The target was a DinB superfamily protein from the Bacteroidota/Chlorobiota group.

Target sequence: MMLAAILKIIERDIDKLSFEIEQFHKEENLWVTKGGITNSSGNLCMHLIGNLKTYIGKNIGQFPYQRDREFEFTCRNIPKSKLLEEIQETKQIIIISLSNMDPDILDQPYIEDVLGFEMTNTYFLIHLTTHLSYHLGQINYLRRMLEIN

Starting minibinder sequence: GKSRKELVKEIIEANKDDPKVQVKLASLVHEAAEKDKEFVEKFVKEVKKRKVKTVEDGLKVVKELVKKNPKYKEFYKLLKKLS

Predicted complex (target, then binder):
């Protein structure tokens, strides 16, 4: 019930992320910021990939992953096709990881105090859905501002 | 027999050095276990026995299983799609 709903929401929003990246018709705009915006859409995409592969893929699904958070925010000019490939890989990892998660541990502590306090698997999984949606919204608005026509 | 979770875990452990191969083979096992657990058990056994390290070698394993049992043809198509 709860786990299935979380998975459906994450699947939906990963698909939206793929759609948003696809809609950058000028690939250069993936790496552009304007005004007070500090992170490009490409960097936010890489950040979401690293975040989800770490906190769901590695910590829940046991898929080995060495995160490089600095690279998520410093990389530039990764091809759009590569970003789309990485998003699809992340989606597959999440589906497998959450489909095989024991629902009986949802009320138990998550393995890592990521936010600086002890939280349940349920709490942190919900946090990850809101985190994905938040940055997805940032990417959508950056795309709309940068992509003329 | 072994559960879908156990079979997926065995693939993850067998291919821990190449995340892209690992994910694609684990995806095949995950999806196929709902349809034909016997296929998945044979596939995982061959992956471990041959120390399969590429998706191409994984496809070769599936193709050989299809030759012995044509009902497995859908799983060849599935792994190709995942590739």
């Amino acid at each position: 019930m709860m786990l299935a709903a979380i998975l459906k929401i994450i699947e939906r929003d990963i698909d939206k992320l793929s759609f948003e990246i696809e809609q950058f018709h000028k690939e250069e705009n993936l790496w552009v910021t304007k005004g007070g915006i500090t992170n490009s859409s490409g960097n936010l995409c890489m950040h979401l990939i690293g975040n989800l592969k770490t906190y769901i893929g590695k910590n829940i699904g046991q898929f080995p992953y060495q995160r490089d958070r600095e690279f998520e925010f410093t990389c530039r000019n990764i091809p759009k096709s590569k970003l789309l490939e990485e998003i699809q890989e992340t989606k597959q990892i999440i589906i497998i990881s959450l489909s095989n998660m024991d629902p009986d541990i949802l009320d138990q502590p998550y393995i890592e105090d990521v936010l600086g306090f002890e939280m349940t698997n349920t709490y942190f999984l919900i946090h990850l859905t809101t985190h994905l949606s938040y940055h997805l919204g940032q990417i959508n608005y950056l795309r709309r501002m940068l992509e003329i026509n | 027999g072994k559960s879908r979770k156990e079979l997926v875990k065995e693939i993850i452990e067998a291919n821990k050095d190449d995340p892209k191969v690992q994910v694609k083979l684990a995806s095949l096992v995950h999806e196929a276990a709902e349809k034909d657990k016997e296929f998945v058990e044979k596939f995982v056994k061959e992956v471990k026995k041959r120390k399969v390290k590429t998706v191409e070698d994984g496809l070769k394993v599936v193709k050989e299983l299809v030759k012995k049992n044509p009902k497995y043809k859908e799983f060849y198509k599935l792994l190709k799609k995942l590739s």

However plausible they seem, all structures and binding effects described here were computed rather than measured.

The sequence containing p.Ile12Leu was predicted to bind about as tightly as the starting design. In the binder's first helix, Ile12 rested against target Phe63. Leucine kept that contact and also reached target Gln62, while binder Gln22 lost touch with Phe63. A hydrophobic side chain of the same size apparently served equally well, and Ile12 stayed.

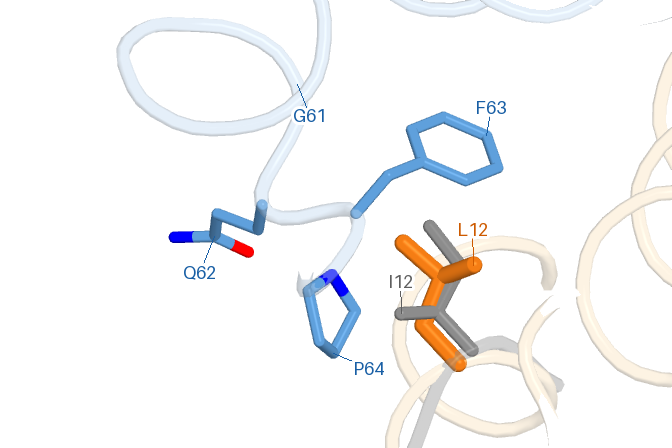
The p.Ile12Leu swap, with the old side chain in gray, the new one in orange, and target Gly61, Gln62, Phe63 and Pro64 in blue. Dashes in these pictures mark polar contacts in a single prediction; the text goes by what most predictions agree on, which may be fewer bonds.

With the p.Lys5Tyr mutant, the prediction was worse binding. Lys5, in the binder's first helix, had lain against target Asn100. The tyrosine version could not be placed reliably on the target, so no new contacts were available to explain the loss. Lysine was retained.

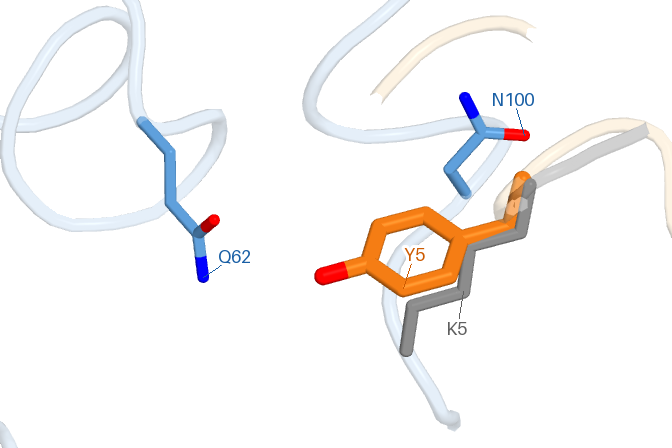
The p.Lys5Tyr swap beside target Gln62 and Asn100.

For the binder carrying p.Val23Thr, the modelled association was on par with the best design so far, still the starting sequence. Val23, in the binder's second helix, touched target Phe63, Glu89 and Ile93. Threonine, which has a similar shape but a hydroxyl in place of a methyl group, kept Glu89 and Ile93 and let go of Phe63. The swap was not adopted.

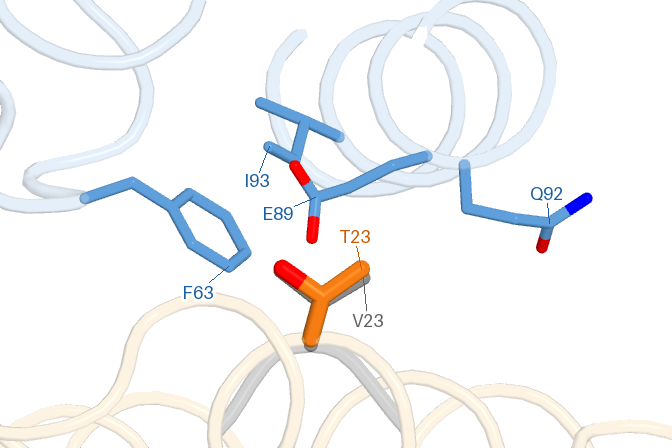
The p.Val23Thr swap among target Phe63, Glu89, Gln92 and Ile93.

The sequence containing p.Pro19Arg was predicted to bind more tightly. Pro19, in the binder's second helix, had made no lasting contact with the target. Arginine hydrogen-bonded to the backbone of target Pro64 and leaned on target Glu89. Meanwhile, binder Lys20 lost its salt bridges to target Glu86 and Glu89, and binder Val23 parted from target Phe63. A long side chain able to donate a hydrogen bond to the target backbone seemed to outweigh those losses, and this mutant became the best design so far.

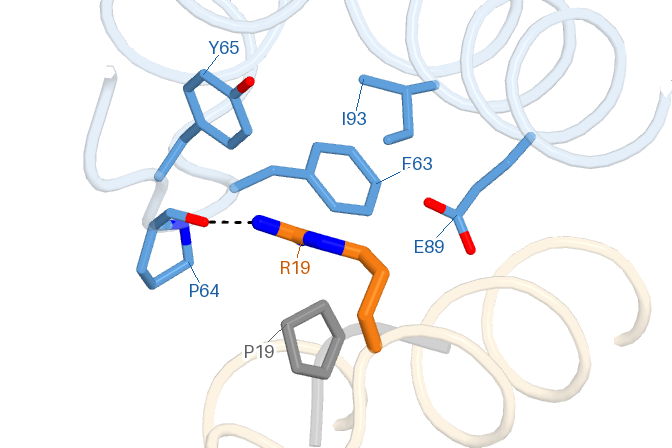
The p.Pro19Arg swap with target Phe63, Pro64, Tyr65, Glu89 and Ile93.

Here was the outcome for p.Gln22Asp: computed binding got worse. Gln22, in the binder's second helix, had only grazed target Phe63 and Pro64, and the shorter, negatively charged aspartate held no steady contact. Binder Val23 regained Phe63, but binder Arg19 lost its hold on target Pro64 and Glu89. The cost may therefore have come from disturbing a neighbor, and the swap was dropped.

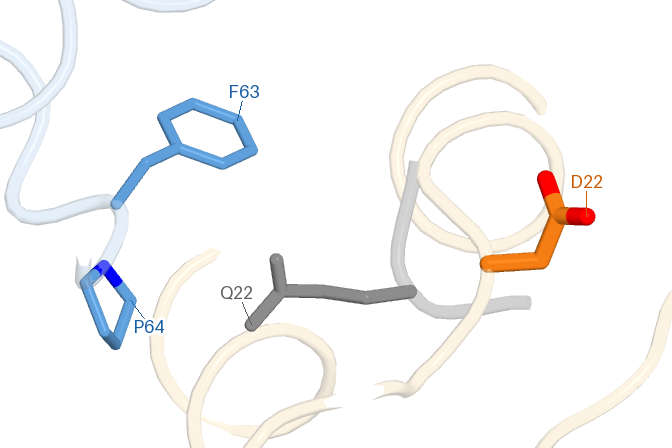
The p.Gln22Asp swap near target Phe63 and Pro64.

For the binder carrying p.Arg19His, predicted association was disfavored relative to the best design so far. Histidine merely brushed target Lys53, Pro64, Glu89 and Ile93, without arginine's hydrogen bond to the backbone. Binder Lys20 traded its salt bridge with target Glu85 for bridges with Glu86 and Glu89, and binder Val23 returned to target Phe63, yet these did not compensate. Histidine probably lacked the necessary reach, so Arg19 stayed.

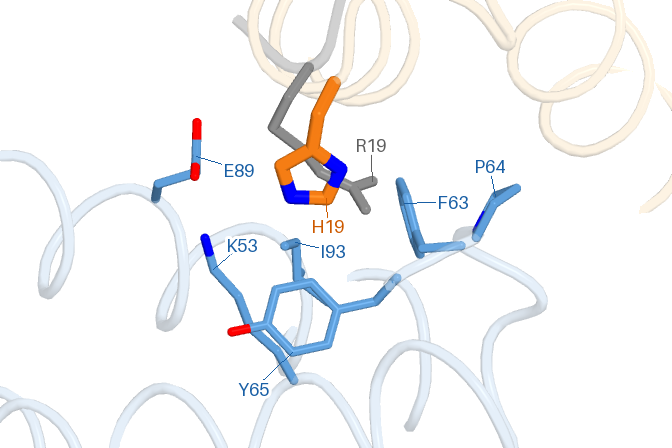
The p.Arg19His swap with target residues including Lys53, Pro64, Glu89 and Ile93.

The sequence containing p.Val8Gly bound more loosely in the model. Val8, in the binder's first helix, had only light contact with target Ile96 and Asn100, and glycine lost even that. Glycine also makes a backbone more flexible, so the swap may have weakened the helix itself. It was set aside.

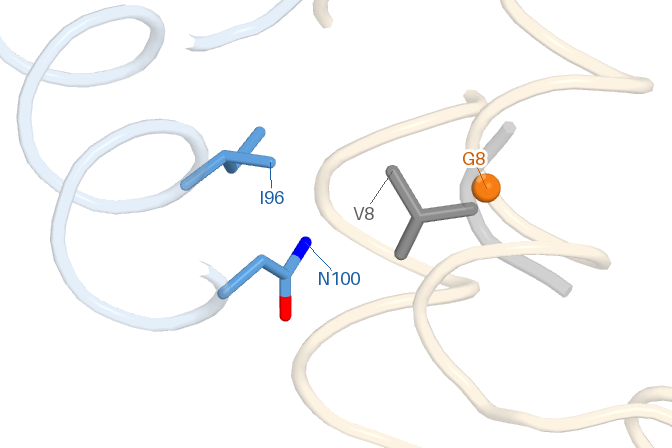
The p.Val8Gly swap opposite target Ile96 and Asn100.

As for the p.Val8Gln mutant, it was expected to bind worse. Glutamine settled against target Ile96 more fully than valine had, while binder Arg19 gained target Ile93 and binder His30 gained target Ile95. However, binder Arg4 lost a hydrogen bond to the backbone of target Ser99, and binder Lys5 left target Asn100. The longer polar side chain may have shifted the first helix, so added contacts did not amount to a better fit. Valine remained.

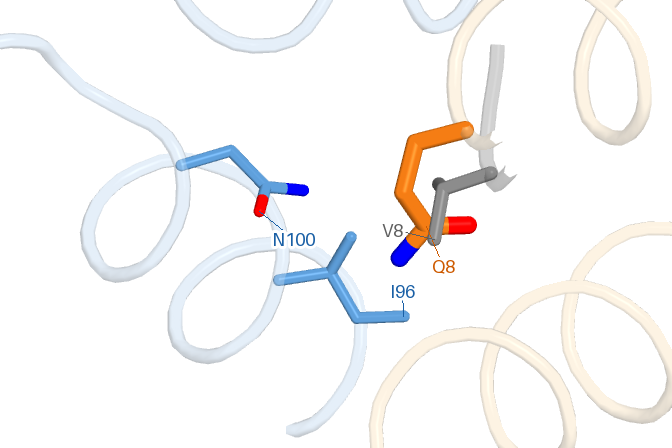
The p.Val8Gln swap facing target Ile96 and Asn100.

For the binder carrying p.His30Asn, computed association was favored over the best design so far. His30, in the binder's second helix, had sat against target Ile96. Asparagine preserved that contact and added hydrogen bonds to target Ser99 and Asn100. Binder Arg4 also gained packing against Ser99, and binder Val23 against target Gln92. The compact amide, which can both donate and accept hydrogen bonds, seemed well matched to this polar stretch of target helix. The swap was carried forward alongside Arg19.

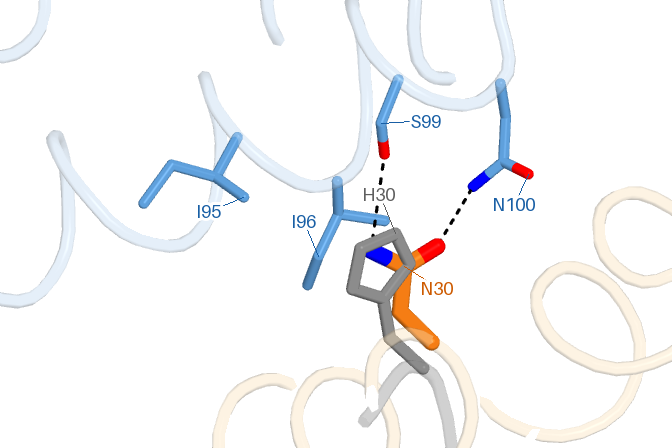
The p.His30Asn swap with target Ile95, Ile96, Ser99 and Asn100.

The sequence containing p.Val8Pro was predicted to bind far more loosely. Where valine had skimmed target Ile96 and Asn100, the proline mutant gave no trustworthy bound arrangement. Proline lacks the backbone amide hydrogen that a helix relies on, so distortion of the binder's first helix was a likely cause. The swap was discarded.

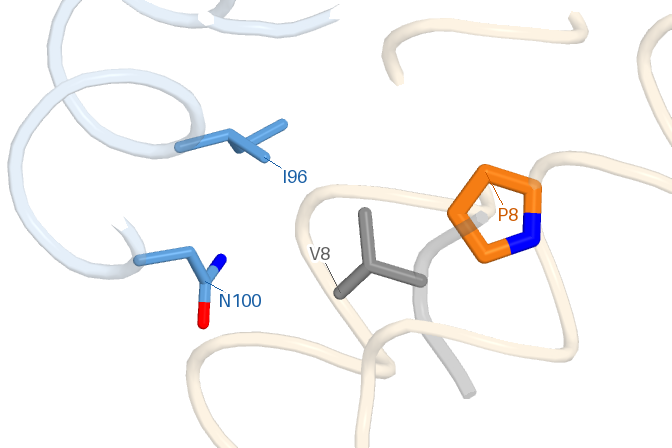
The p.Val8Pro mutant laid onto the earlier design's pose, near target Ile96 and Asn100.

Here was the result for p.Ile12Thr/p.Arg19Met/p.Val23Thr: modelled binding was far worse. Binder Thr12 still met target Phe63. Binder Met19 lay against target Lys53, Tyr65, Glu89 and Ile93, but lost arginine's contact with Phe63 and its hydrogen bond to target Pro64. Binder Thr23 kept target Gln92 and exchanged Ile93 for Glu89. The missing hydrogen bond and a smaller, more polar residue against Phe63 were both plausible causes, but the blame could not be assigned to one swap. None was kept.

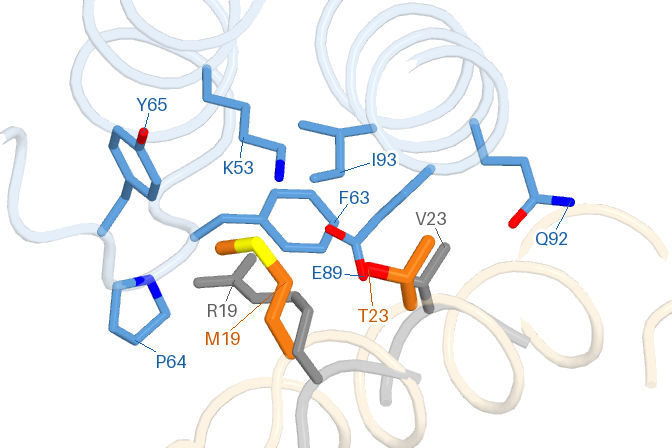
The p.Arg19Met/p.Val23Thr swaps with target residues including Lys53, Pro64, Tyr65, Glu89, Gln92 and Ile93.

For the binder carrying p.Arg4Lys, predicted association was about level with the best design so far. Arg4, in the binder's first helix, had nestled against target Ser99 and Asn100 and hydrogen-bonded to both, whereas lysine hardly reached them. The contacts did not explain why this cost so little, though the positive charge was conserved. The swap was not adopted from this mutant.

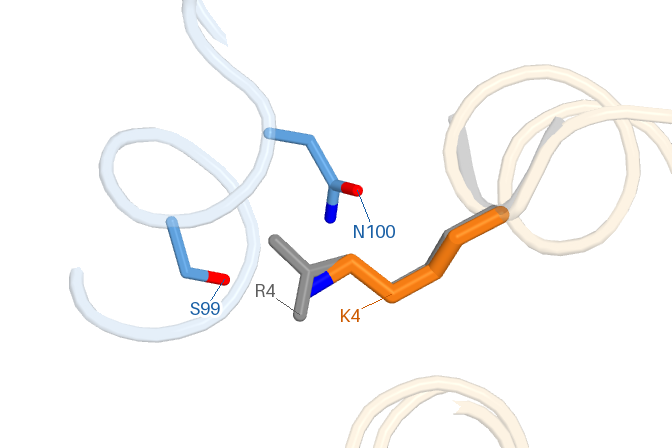
The p.Arg4Lys swap next to target Ser99 and Asn100.

The sequence containing p.Val8Thr was computed to bind more loosely. Threonine skimmed target Ile96 and Asn100 just as valine had, so the contacts offered no explanation. Taken with glycine, glutamine and proline, the result suggested that this position needed a nonpolar side chain that also supported the binder's helix. Val8 stayed.

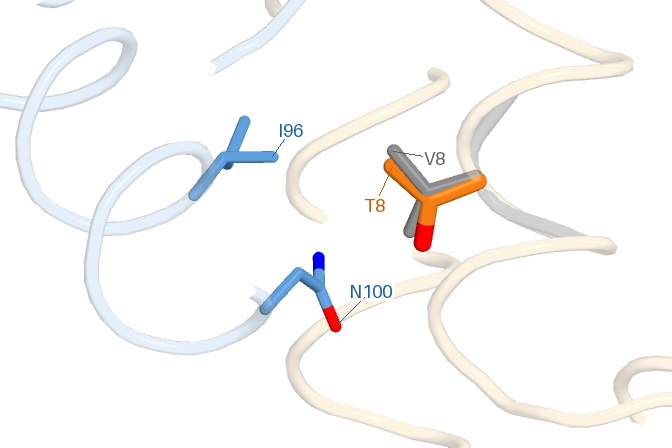
The p.Val8Thr swap alongside target Ile96 and Asn100.

With the p.Ala14Glu mutant, predicted binding was about the same. Neither alanine nor glutamate at this position in the binder's first helix made steady contact with the target, so the new charge presumably had little to act on. Alanine was retained.

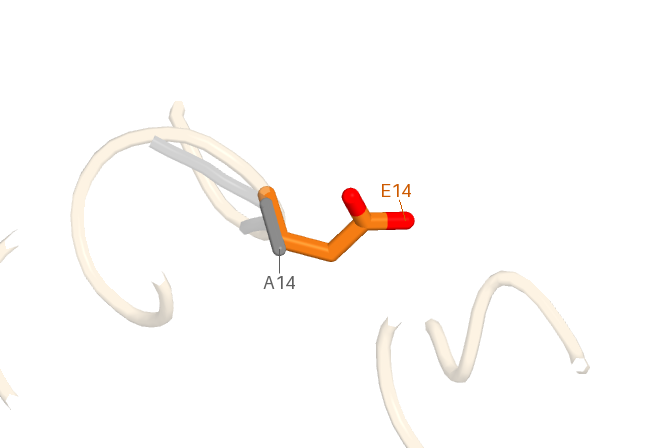
The p.Ala14Glu swap, with no target residue close enough to be drawn.

For the binder carrying p.Arg4Lys/p.Lys9Gln/p.Gln22Met, modelled association was favored over the best design so far. Binder Lys4 again only grazed target Ser99 and Asn100. In the binder's first helix, Gln9 kept lysine's contact with target Gln62 and added a hydrogen bond to the backbone of target Gly61. Binder Met22 covered target Pro64 as well as the Phe63 that glutamine had touched. Elsewhere, binder Val23 and Ala26 gained Phe63 and binder Arg19 gained target Tyr65, although Val23 left target Gln92.

Because p.Arg4Lys alone had made little difference, the gain probably came from a closer fit around the target loop, but the contributions of Gln9 and Met22 could not be separated. All three swaps were carried forward.

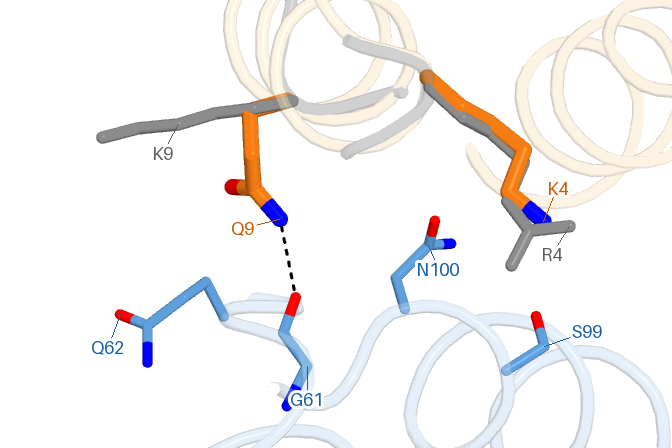
The p.Arg4Lys/p.Lys9Gln swaps with target Gly61, Gln62, Ser99 and Asn100.

The sequence containing p.Ile12Ser was predicted to bind much more loosely. Small, polar serine lost isoleucine's contact with target Phe63. Binder Gln9 also came away from target Gly61 and Gln62, and binder Ala26 from Phe63, and a new salt bridge between binder Arg19 and target Glu89 did not make up for it. Since leucine had been tolerated here, hydrophobic bulk seemed to be what held the loop against the binder. Ile12 was kept.

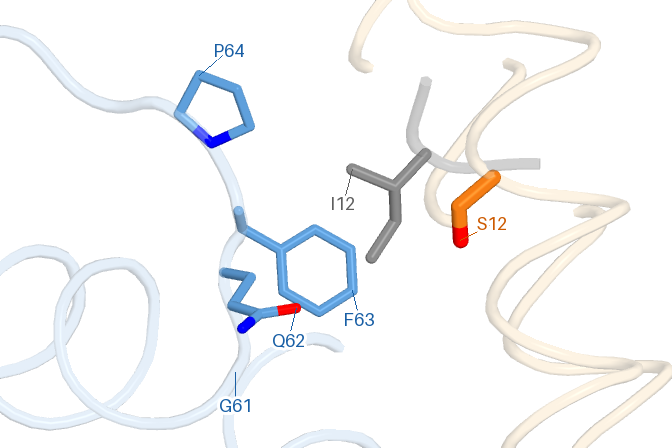
The p.Ile12Ser swap beside target Gly61, Gln62, Phe63 and Pro64.

Here was how p.Val23Leu fared: it bound worse in the model. Leucine touched the same target residues as valine, namely Phe63, Glu89 and Ile93. However, binder Arg19 lost its packing against target Tyr65 and Glu89, and binder Met22 lost target Pro64. Given that valine-sized threonine had been tolerated on its own, the larger leucine may have propped the surfaces apart. The swap was dropped.

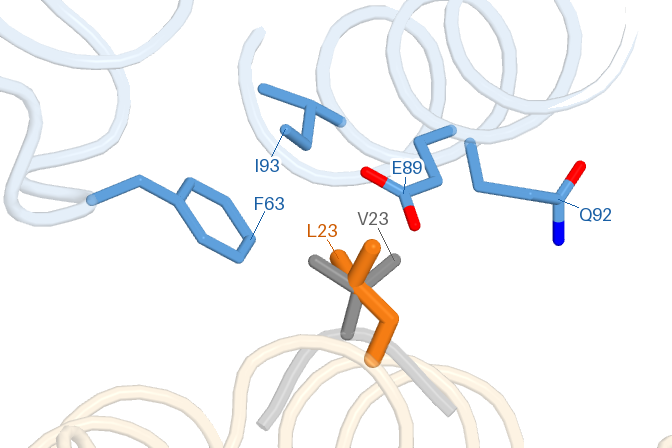
The p.Val23Leu swap among target Phe63, Glu89, Gln92 and Ile93.

For the binder carrying p.Val8Ala/p.Lys20Ile/p.Ser27Glu, predicted association was strongly disfavored relative to the best design so far. Binder Val8 had lightly touched target Ile96 and Asn100. In the binder's second helix, Lys20 had formed a salt bridge with target Glu85 despite the like charge of target Lys82 nearby, and Ser27 had brushed target Gln92 and Ile96. The mutant could not be positioned with confidence. Losing the salt bridge, trimming Val8 or putting a charge near Ile96 could each have contributed, and none of the swaps was kept.

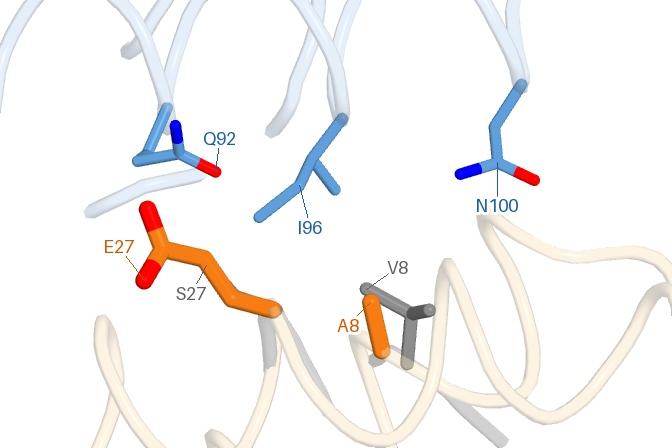
The p.Val8Ala/p.Ser27Glu swaps laid onto the earlier design's pose, with target Gln92, Ile96 and Asn100.

The best design overall carried p.Arg4Lys/p.Lys9Gln/p.Pro19Arg/p.Gln22Met/p.His30Asn. It was predicted to bind far better than the starting design, with a confidently modelled interface.

Final sequence: GKSKKELVQEIIEANKDDRKVMVKLASLVNEAAEKDKEFVEKFVKEVKKRKVKTVEDGLKVVKELVKKNPKYKEFYKLLKKLS

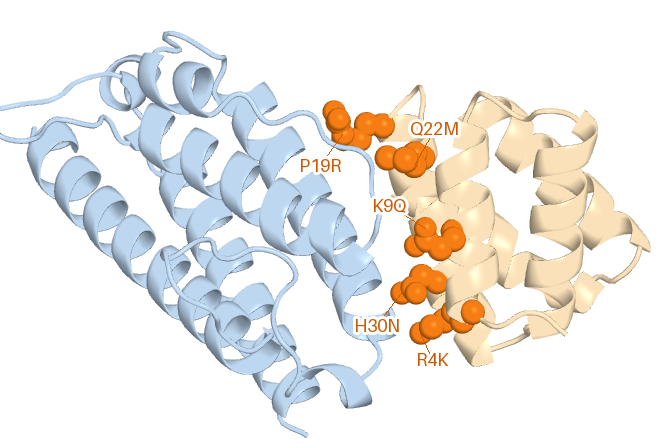
The whole final complex, with the target in pale blue, the binder in pale orange and the side chains that differ from the start as orange spheres.

Taken together, the predictions favored a binder that surrounded target Phe63 with nonpolar side chains: a bulky isoleucine or leucine at binder position 12, a valine-sized residue at 23 and, in the final design, Met22 and Ala26. Around that patch they favored well-placed polar groups. Binder position 19 did best with a long arginine reaching between the target loop and target Glu89, and position 30 with a compact asparagine hydrogen-bonding to target Ser99 and Asn100. Binder Gln9 bonded to the backbone of target Gly61, although it and Met22 were only tested in combination. Binder Lys5 against target Asn100 and binder Lys20 paired with target Glu85 completed the interface, while position 4 accepted either arginine or lysine.

On the binder, the predictions argued against a small polar residue at 12, histidine at 19, aspartate at 22, leucine at 23 and tyrosine at 5. They also favored keeping Val8, which made little contact with the target but did better than every replacement tried.